Scientist: The target is a DUF1905 domain-containing protein from Actinomycetes, possibly just one domain of it: MEEKKFTAKLETTADDGAWTYITWPESAEFFGTRKSVKVAGTIDGQEFKTSFLPMGGGVHMLPVKAAILSAIDKKAGDTVEVHLKERL

The starting binder is this nanobody: QVQLVESGGGLVQAGGSLRLSCAASGYTSNILIIGWFRQAPGKEREGVAAMSWAADGTLYADSVKGRFTISRDKGKNTVYLQMDSLKPEDTATYYCAALIRISRTTRATQWGQGTQVTVSS

Co-folded model of the target and the binder:
Amino acid sequence: MEEKKFTAKLETTADDGAWTYITWPESAEFFGTRKSVKVAGTIDGQEFKTSFLPMGGGVHMLPVKAAILSAIDKKAGDTVEVHLKERL
Amino acid sequence: QVQLVESGGGLVQAGGSLRLSCAASGYTSNILIIGWFRQAPGKEREGVAAMSWAADGTLYADSVKGRFTISRDKGKNTVYLQMDSLKPEDTATYYCAALIRISRTTRATQWGQGTQVTVSS
């Protein structure tokens, strides 16, 4: 897989939601699929290995674990840099 | 206007298995992602497993990979968490949660009330 860097806004739900996540509107075009894609990469330099889940309309979402949010000291509303290194 | 009701929790010996169910009702076509979270006393709530509602896609926490399976019967509104090779560390209240579409740009989380899983050694 070609490496990719992009910026994304951390999102959460309008109520007291549990998910903090990013969405990537160009994801299905980039991955060439509307199925889940397992990846390794970084969010603001913090490493992750997880899957982009399709949510319809050619968009995937990536949940961001609390440990990553704490390590980068960010929350919903903040912008992060995502670096996709490897499709697994 | 989505309701989630969990069932299937209980007491089980280490190494055993348990199957949780989450029955979804109401405007279930608004569900984007559905999954399971857990919270043990004194710990932060953590994601366990999630799946796309209308597409093929699953995701698991590293601590449960190979032991837990999230699934849903095609066309049905019940989501399952099959938990095998259970460990005392899996003891927690398990919550079903759905990420739902409210509008083009607004999303909400709907929670179930939780079901207790206790794994004894």
């Amino acid at each position: 897989m070609e490496e990719k860097k992009f910026t994304a806004k951390l999102e959460t739900t309008a109520d007291d939601g549990a998910w903090t996540y990013i969405t990537w509107p160009e994801s299905a075009e980039f991955f060439g699929t509307r199925k889940s894609v397992k990846v390794a990469g970084t969010i603001d330099g913090q490493e992750f290995k997880t899957s982009f889940l399709p949510m319809g309309g050619g968009v995937h979402m990536l949940p961001v674990k609390a440990a990553i949010l704490s390590a980068i000291d960010k929350k919903a509303g903040d912008t992060v840099e995502v670096h996709l290194k490897e499709r697994l | 206007q989505v309701q989630l009701v969990e069932s299937g929790g209980g007491l089980v010996q280490a190494g055993g298995s348990l199957r949780l169910s989450c029955a979804a009702s109401g405007y279930t076509s608004n569900i984007l992602i559905i999954g399971w979270f857990r919270q043990a006393p004194g710990k932060e709530r953590e994601g366990v497993a999630a799946m796309s509602w209308a597409a093929d896609g699953t995701l698991y926490a590293d601590s449960v990979k190979g032991r837990f399976t999230i699934s849903r019967d095609k066309g049905k509104n019940t989501v399952y968490l099959q938990m095998d090779s259970l460990k005392p560390e899996d003891t927690a209240t398990y919550y079903c949660a759905a990420l739902i579409r409210i509008s083009r740009t607004t999303r909400a989380t709907q929670w179930g009330q939780g079901t207790q899983v206790t794994v004894s050694s």

How does it sit?

Colleague: Every structure and outcome here is a computational prediction, with no assay behind it. Numbering is sequential along each chain, not an antibody scheme. The target's W19 is surrounded by the binder's I33 in CDR1, F37 in the framework, and L99 and T109 in CDR3. In CDR2, S52 hydrogen-bonds to the backbone of target P54, while L59 rests against target L53 and P63. R107 in CDR3 makes a salt bridge with target E11.

Scientist: What does L99M do?

Colleague: The modelled interface improves, and this mutant becomes the running best. Leucine at this CDR3 position touches the target's W19 and Y21. Methionine keeps both and also reaches target T13, so its longer, unbranched chain probably fits better along the aromatic rings.

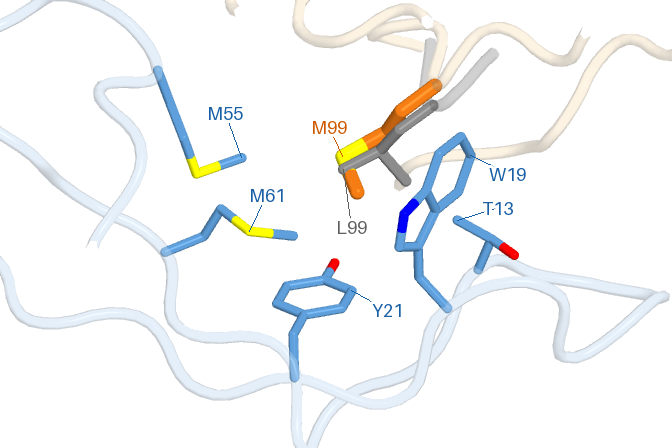
L99M beside target T13, W19 and Y21, with the old side chain gray, the new one orange and target residues blue. In every panel, a dashed line is a polar contact in that particular model; the text goes by what most predictions agree on, which may be fewer bonds.

Scientist: With M99 in place, what about L32M/I33M in CDR1?

Colleague: Predicted affinity falls. Position 32 still meets target M55, and M33 extends from target L53 to W19, M61 and P63. However, the binder's S52 loses its packing against target P54, and its A97 leaves W19. The wider reach may come at the expense of neighboring contacts.

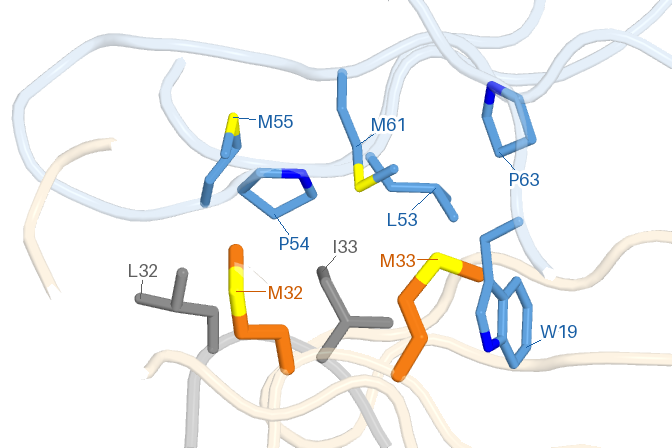
L32M/I33M with target W19, L53, M55, M61 and P63.

Scientist: And L32D/M99W?

Colleague: The modelled interface deteriorates sharply. D32 puts a charge against the target's nonpolar M55. W99 retains target T13 and Y21 and adds M61, but gives up W19. Either the misplaced charge or the rigid, bulky ring could be responsible.

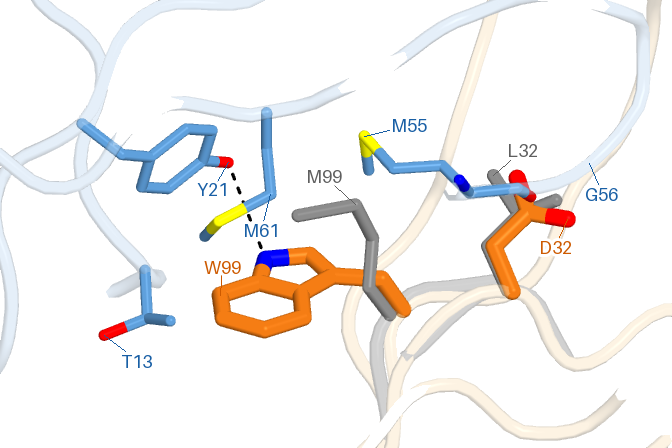
L32D/M99W near target T13, Y21, M55 and M61, with the old binder laid onto the new pose.

Scientist: How does L32V/I33S fare?

Colleague: It lowers predicted affinity. Valine still reaches target M55, but where isoleucine sits against target L53, serine only grazes L53, W19 and M61. A small polar group seems a poor match for that oily patch, though the two substitutions aren't separated.

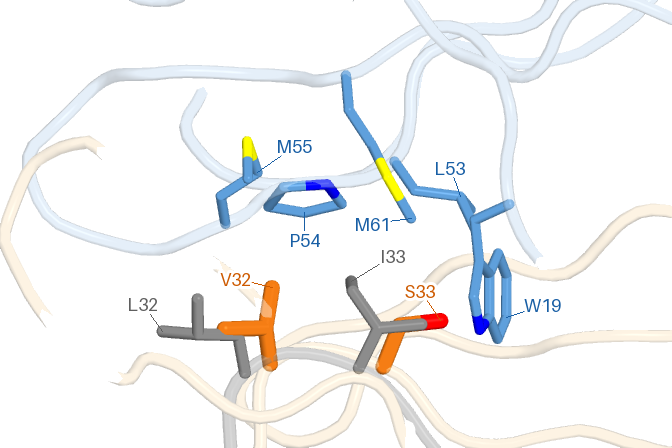
L32V/I33S with target W19, L53, M55 and M61.

Scientist: What happens with T109A in CDR3?

Colleague: Predicted affinity holds about level, so the running best is unchanged. Threonine hydrogen-bonds to the target's T13 and D16 and touches A18 and W19, whereas alanine only contacts T13. Those bonds apparently add little, perhaps because water can satisfy the same groups.

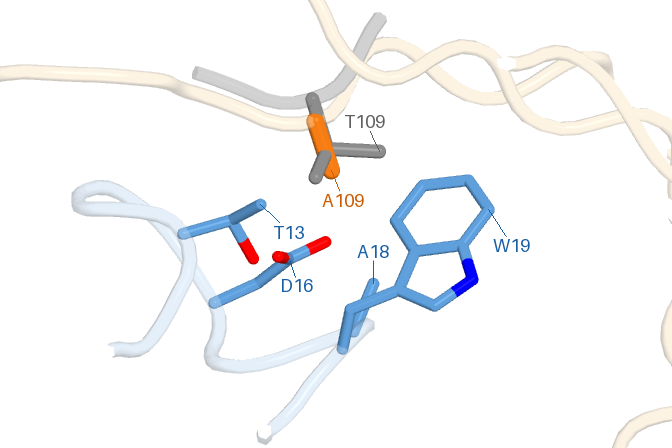
T109A with target T13, D16, A18 and W19.

Scientist: And the pair A54V/T109A?

Colleague: Predicted affinity rises, and both substitutions are carried forward. In CDR2, A54 has no consistent partner, but valine reaches the target's M55. A109 again touches just target T13, and the binder's I33 gains target W19. Since T109A alone is neutral, the gain likely comes from valine's added hydrophobic contact.

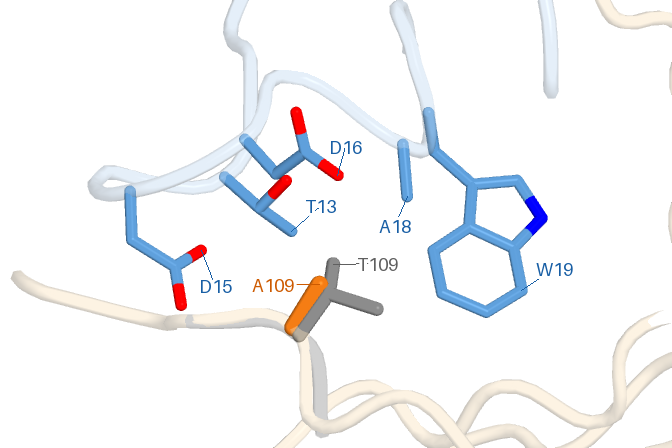
T109A with target T13, D16, A18 and W19.

Scientist: What comes of V54S/G57A, both in CDR2?

Colleague: A large fall in predicted affinity. Serine loses valine's contact with target M55. G57 only skims target S36 and L53, while alanine settles against S36 and P54. Elsewhere, the salt bridge from binder D62 to target K65 disappears. The lost hydrophobic contact is a plausible cause, as is losing glycine's backbone freedom.

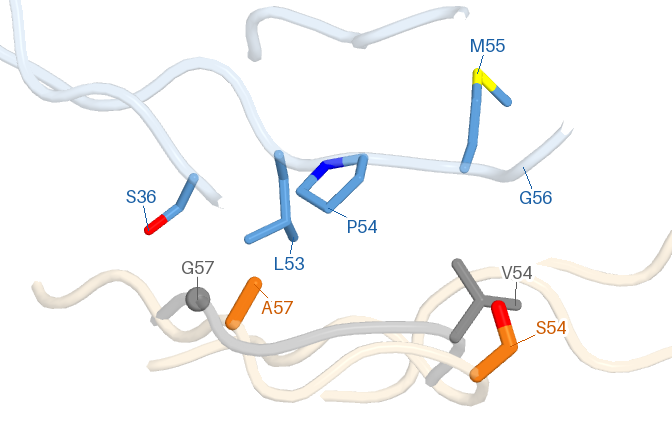
V54S/G57A with target S36, L53, P54 and M55.

Scientist: How about G57L/L59F in that loop?

Colleague: The modelled interface deteriorates badly. L57 meets target S51, and F59 trades leucine's contacts with target L53 and P63 for the target's K65. The binder's S52 loses its hydrogen bond to target P54, and V54 leaves target M55. The added bulk seems to displace CDR2.

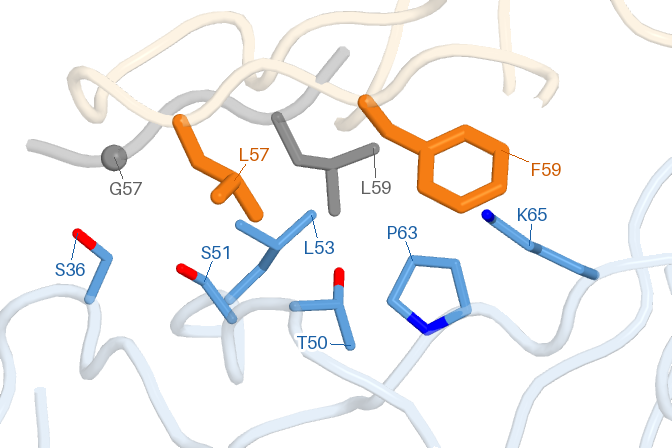
G57L/L59F with target S51, L53, P63 and K65.

Scientist: What does D56H do there?

Colleague: The modelled interface is essentially unchanged, and the substitution isn't kept. Aspartate only brushes the target's K35, S36 and P54. Histidine leans against K35, and its backbone hydrogen-bonds to that of S36. These closer contacts bring no clear benefit.

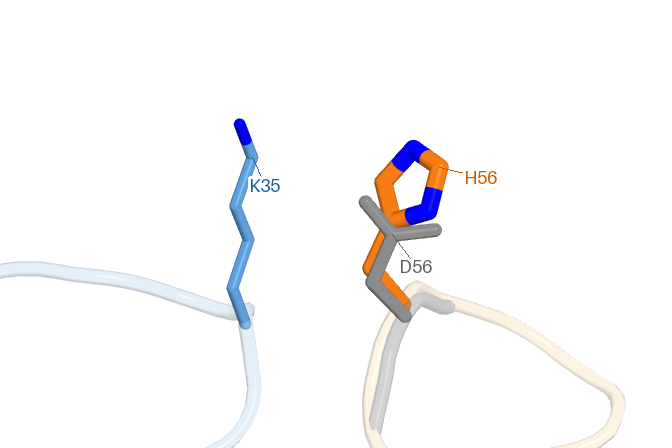
D56H beside target K35.

Scientist: And G35V/G57Y?

Colleague: Predicted affinity falls steeply. In CDR1, valine turns glycine's glancing contact with target W19 into a firm one. Y57 hydrogen-bonds to target T50 and covers S51, L53 and P63. Yet the binder's R107 loses its backbone bond to target A14, suggesting that filling these spaces shifts the binder.

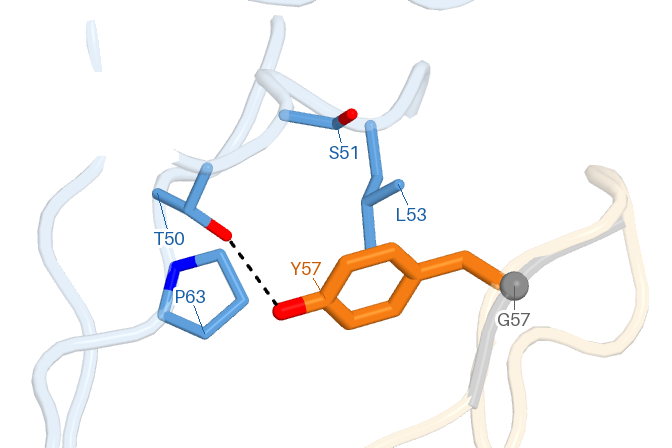
G57Y near target T50, S51, L53 and P63, with the old binder laid onto the new pose.

Scientist: What about A55F/M99Q?

Colleague: The modelled interface deteriorates severely, and the binder can't be placed reliably, so the new contacts are unknown. In the running best, A55 in CDR2 lies against target P54, and M99 against T13, W19 and Y21. Phenylalanine may be too big for the first site, or glutamine too polar for the second.

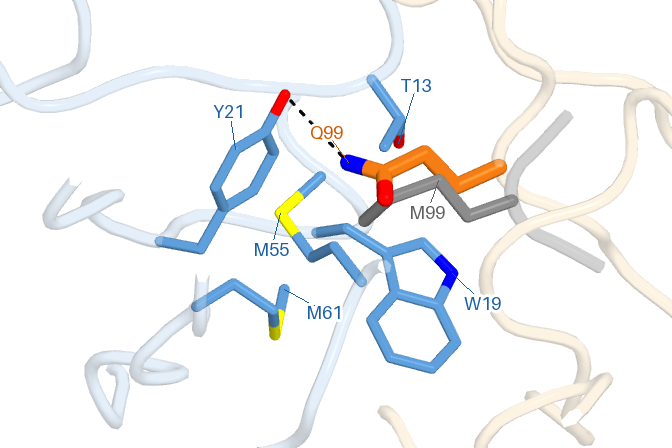
M99Q with target T13, W19 and Y21.

Scientist: Does A98T in CDR3 change anything?

Colleague: Predicted affinity hardly moves, and A98 stays. Alanine and threonine both sit at the fringe of target W19, so the extra hydroxyl and methyl seem to find little to engage.

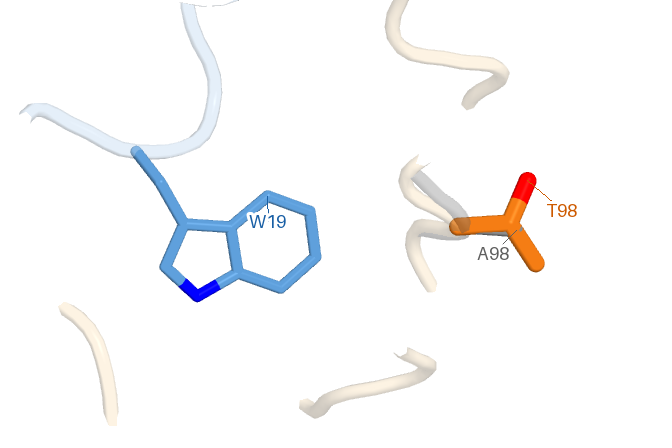
A98T near target W19.

Scientist: How does S52D/D56N turn out?

Colleague: Predicted affinity drops a long way. D52 touches target L53 and P54 but lacks serine's hydrogen bond, and N56 has no lasting partner. The binder's V54 and A55 also lose target M55 and P54. A carboxylate can't normally donate a hydrogen bond to a backbone carbonyl, which may help explain the loosened loop.

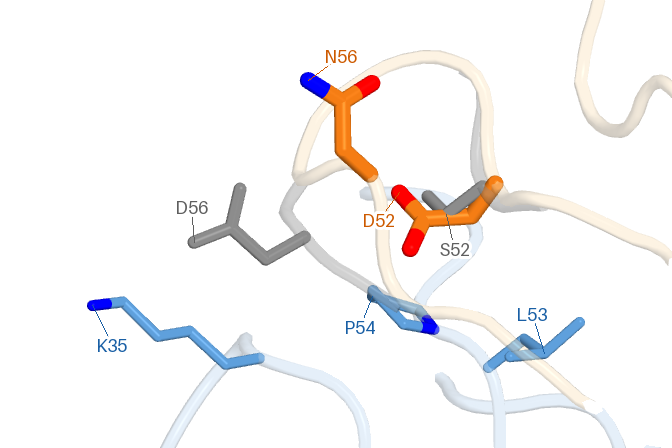
S52D/D56N with target K35, L53 and P54.

Scientist: And S52L/R107K?

Colleague: The modelled interface deteriorates greatly. Leucine contacts target L53 and P54 without serine's hydrogen bond, and binder V54 and A55 lose their partners. K107 keeps the backbone bond to target A14 but loses the salt bridge to E11, perhaps because lysine is shorter than arginine. Either loss could matter.

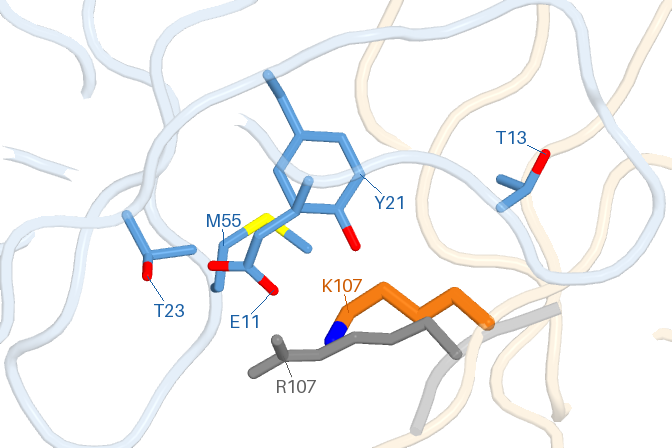
R107K with target E11, T13, Y21 and M55.

Scientist: What is the result of L59T/A109R?

Colleague: Predicted affinity falls heavily. T59 hydrogen-bonds to target T50 and keeps P63, but lets go of L53. Alanine at 109 touches only target T13, while arginine adds A18, W19, a backbone hydrogen bond to D15 and a salt bridge with D16. Those gains may not offset the lost packing at L53, or arginine may itself be costly to confine.

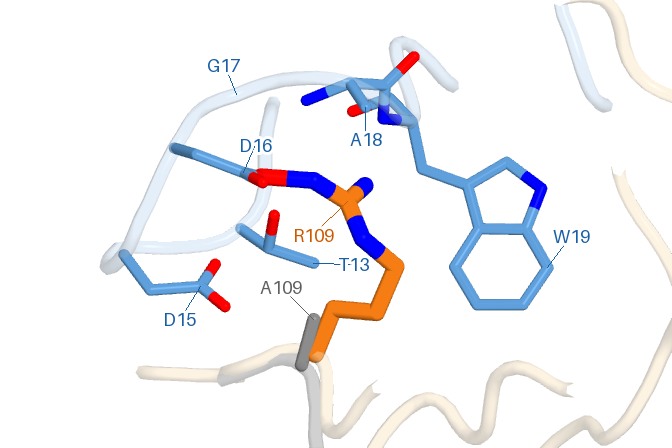
A109R with target T13, D15, D16, A18 and W19.

Scientist: What about L32M/G57P?

Colleague: The modelled interface deteriorates markedly. M32 meets target M55 as leucine does, and proline presses against target S36, which glycine only skims. Across the site, binder R107 loses its salt bridge to target E11. Proline's rigid backbone may distort CDR2, but the local contacts don't explain so large a drop.

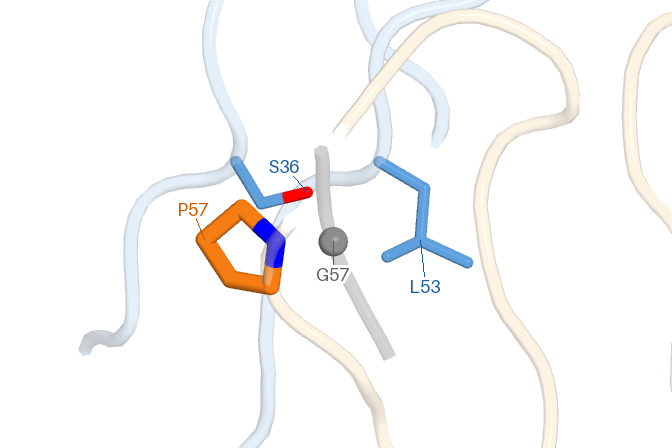
G57P with target S36 and L53.

Scientist: And S52G/D56E?

Colleague: Predicted affinity falls. Glutamate reaches further than aspartate, lying along target K35 and forming a salt bridge with it, while its backbone bonds to target S36. Glycine, however, loses serine's hydrogen bond and packing at target P54, and binder V54 comes off target M55. Once more, the loop seems less well anchored without S52.

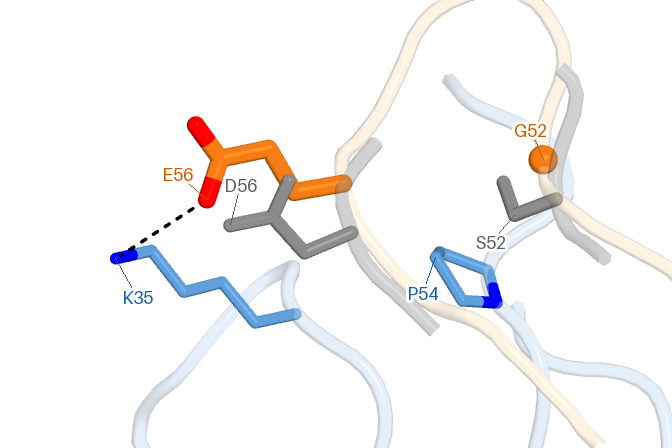
S52G/D56E with target K35 and P54.

Scientist: What does N30S/D56E give?

Colleague: The modelled interface improves, making this the running best. Position 30 in CDR1 stays clear of the target as either asparagine or serine. E56 makes the same contacts with target K35 and S36 as in the previous mutant, which points to S52G as the liability there. Glutamate is the visible change at the interface, but an indirect effect of N30S can't be excluded.

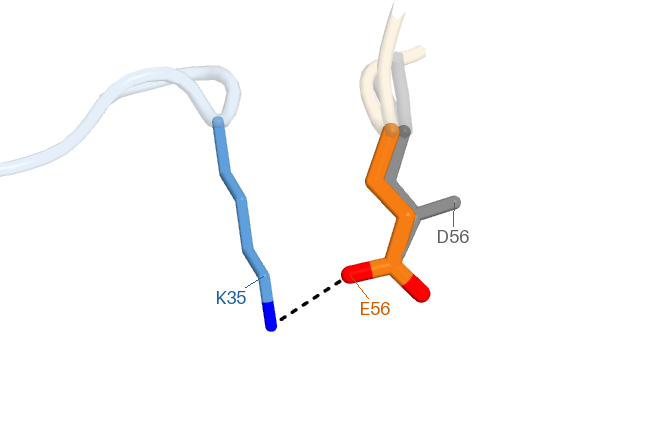
D56E beside target K35.

Scientist: From there, what does E56P do?

Colleague: Predicted affinity stays about the same, so E56 remains. Proline keeps the packing against target K35 and the backbone bond to S36, but has no salt bridge. The charge pair therefore looks dispensable, unless proline makes up for it by stiffening the loop.

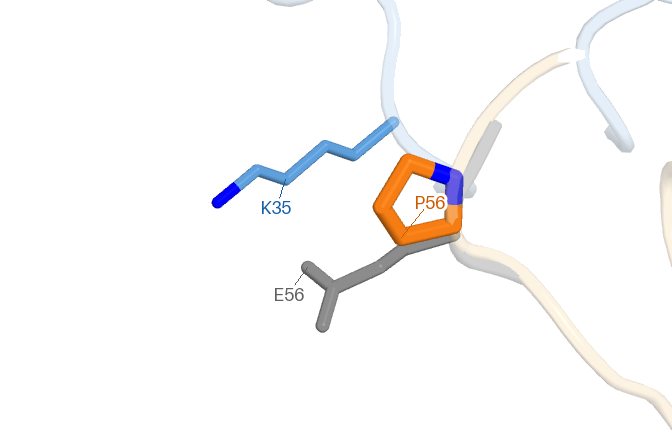
E56P beside target K35.

Scientist: Which design is best overall?

Colleague: The one carrying N30S/A54V/D56E/L99M/T109A. Its predicted affinity rises far above the starting design's, and its interface is modelled with confidence. Its sequence is: QVQLVESGGGLVQAGGSLRLSCAASGYTSSILIIGWFRQAPGKEREGVAAMSWVAEGTLYADSVKGRFTISRDKGKNTVYLQMDSLKPEDTATYYCAAMIRISRTTRAAQWGQGTQVTVSS

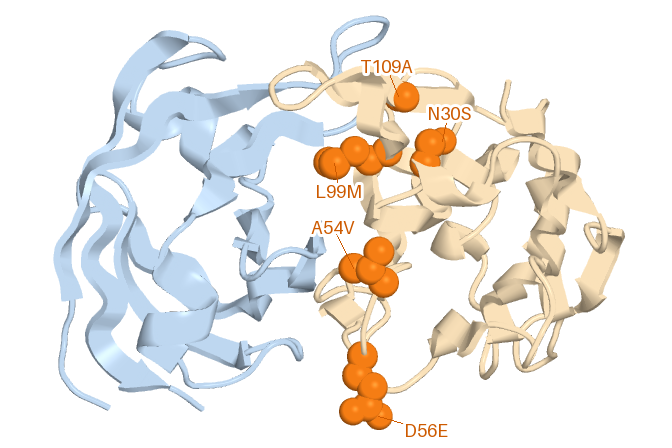
The whole final complex, with the target pale blue, the binder pale orange and side chains that differ from the start as orange spheres.

Scientist: So what does this target want from a binder?

Colleague: The predictions favor medium-sized hydrophobic side chains on its nonpolar patches. The best supported are binder M99, across target T13, W19 and Y21, and binder V54, against target M55. Binder I33 and L59 cover target L53 and its neighbors, with F37 beside W19 and a small A55 against P54.

They also favor keeping two polar anchors: the hydrogen bond from binder S52 to the target's P54 backbone, and the salt bridge from binder R107 to target E11. Binder position 56 is more tolerant, with glutamate and proline serving equally against target K35. Alanine is enough at 109, and threonine adds nothing at 98.

The changes to avoid are replacing the binder's G57 or S52, crowding CDR2 with large side chains, and putting polar groups on the hydrophobic patches. That evidence comes from paired substitutions, so individual blame is uncertain. Across these predictions, a new contact is seldom worth having if it displaces the ones already there.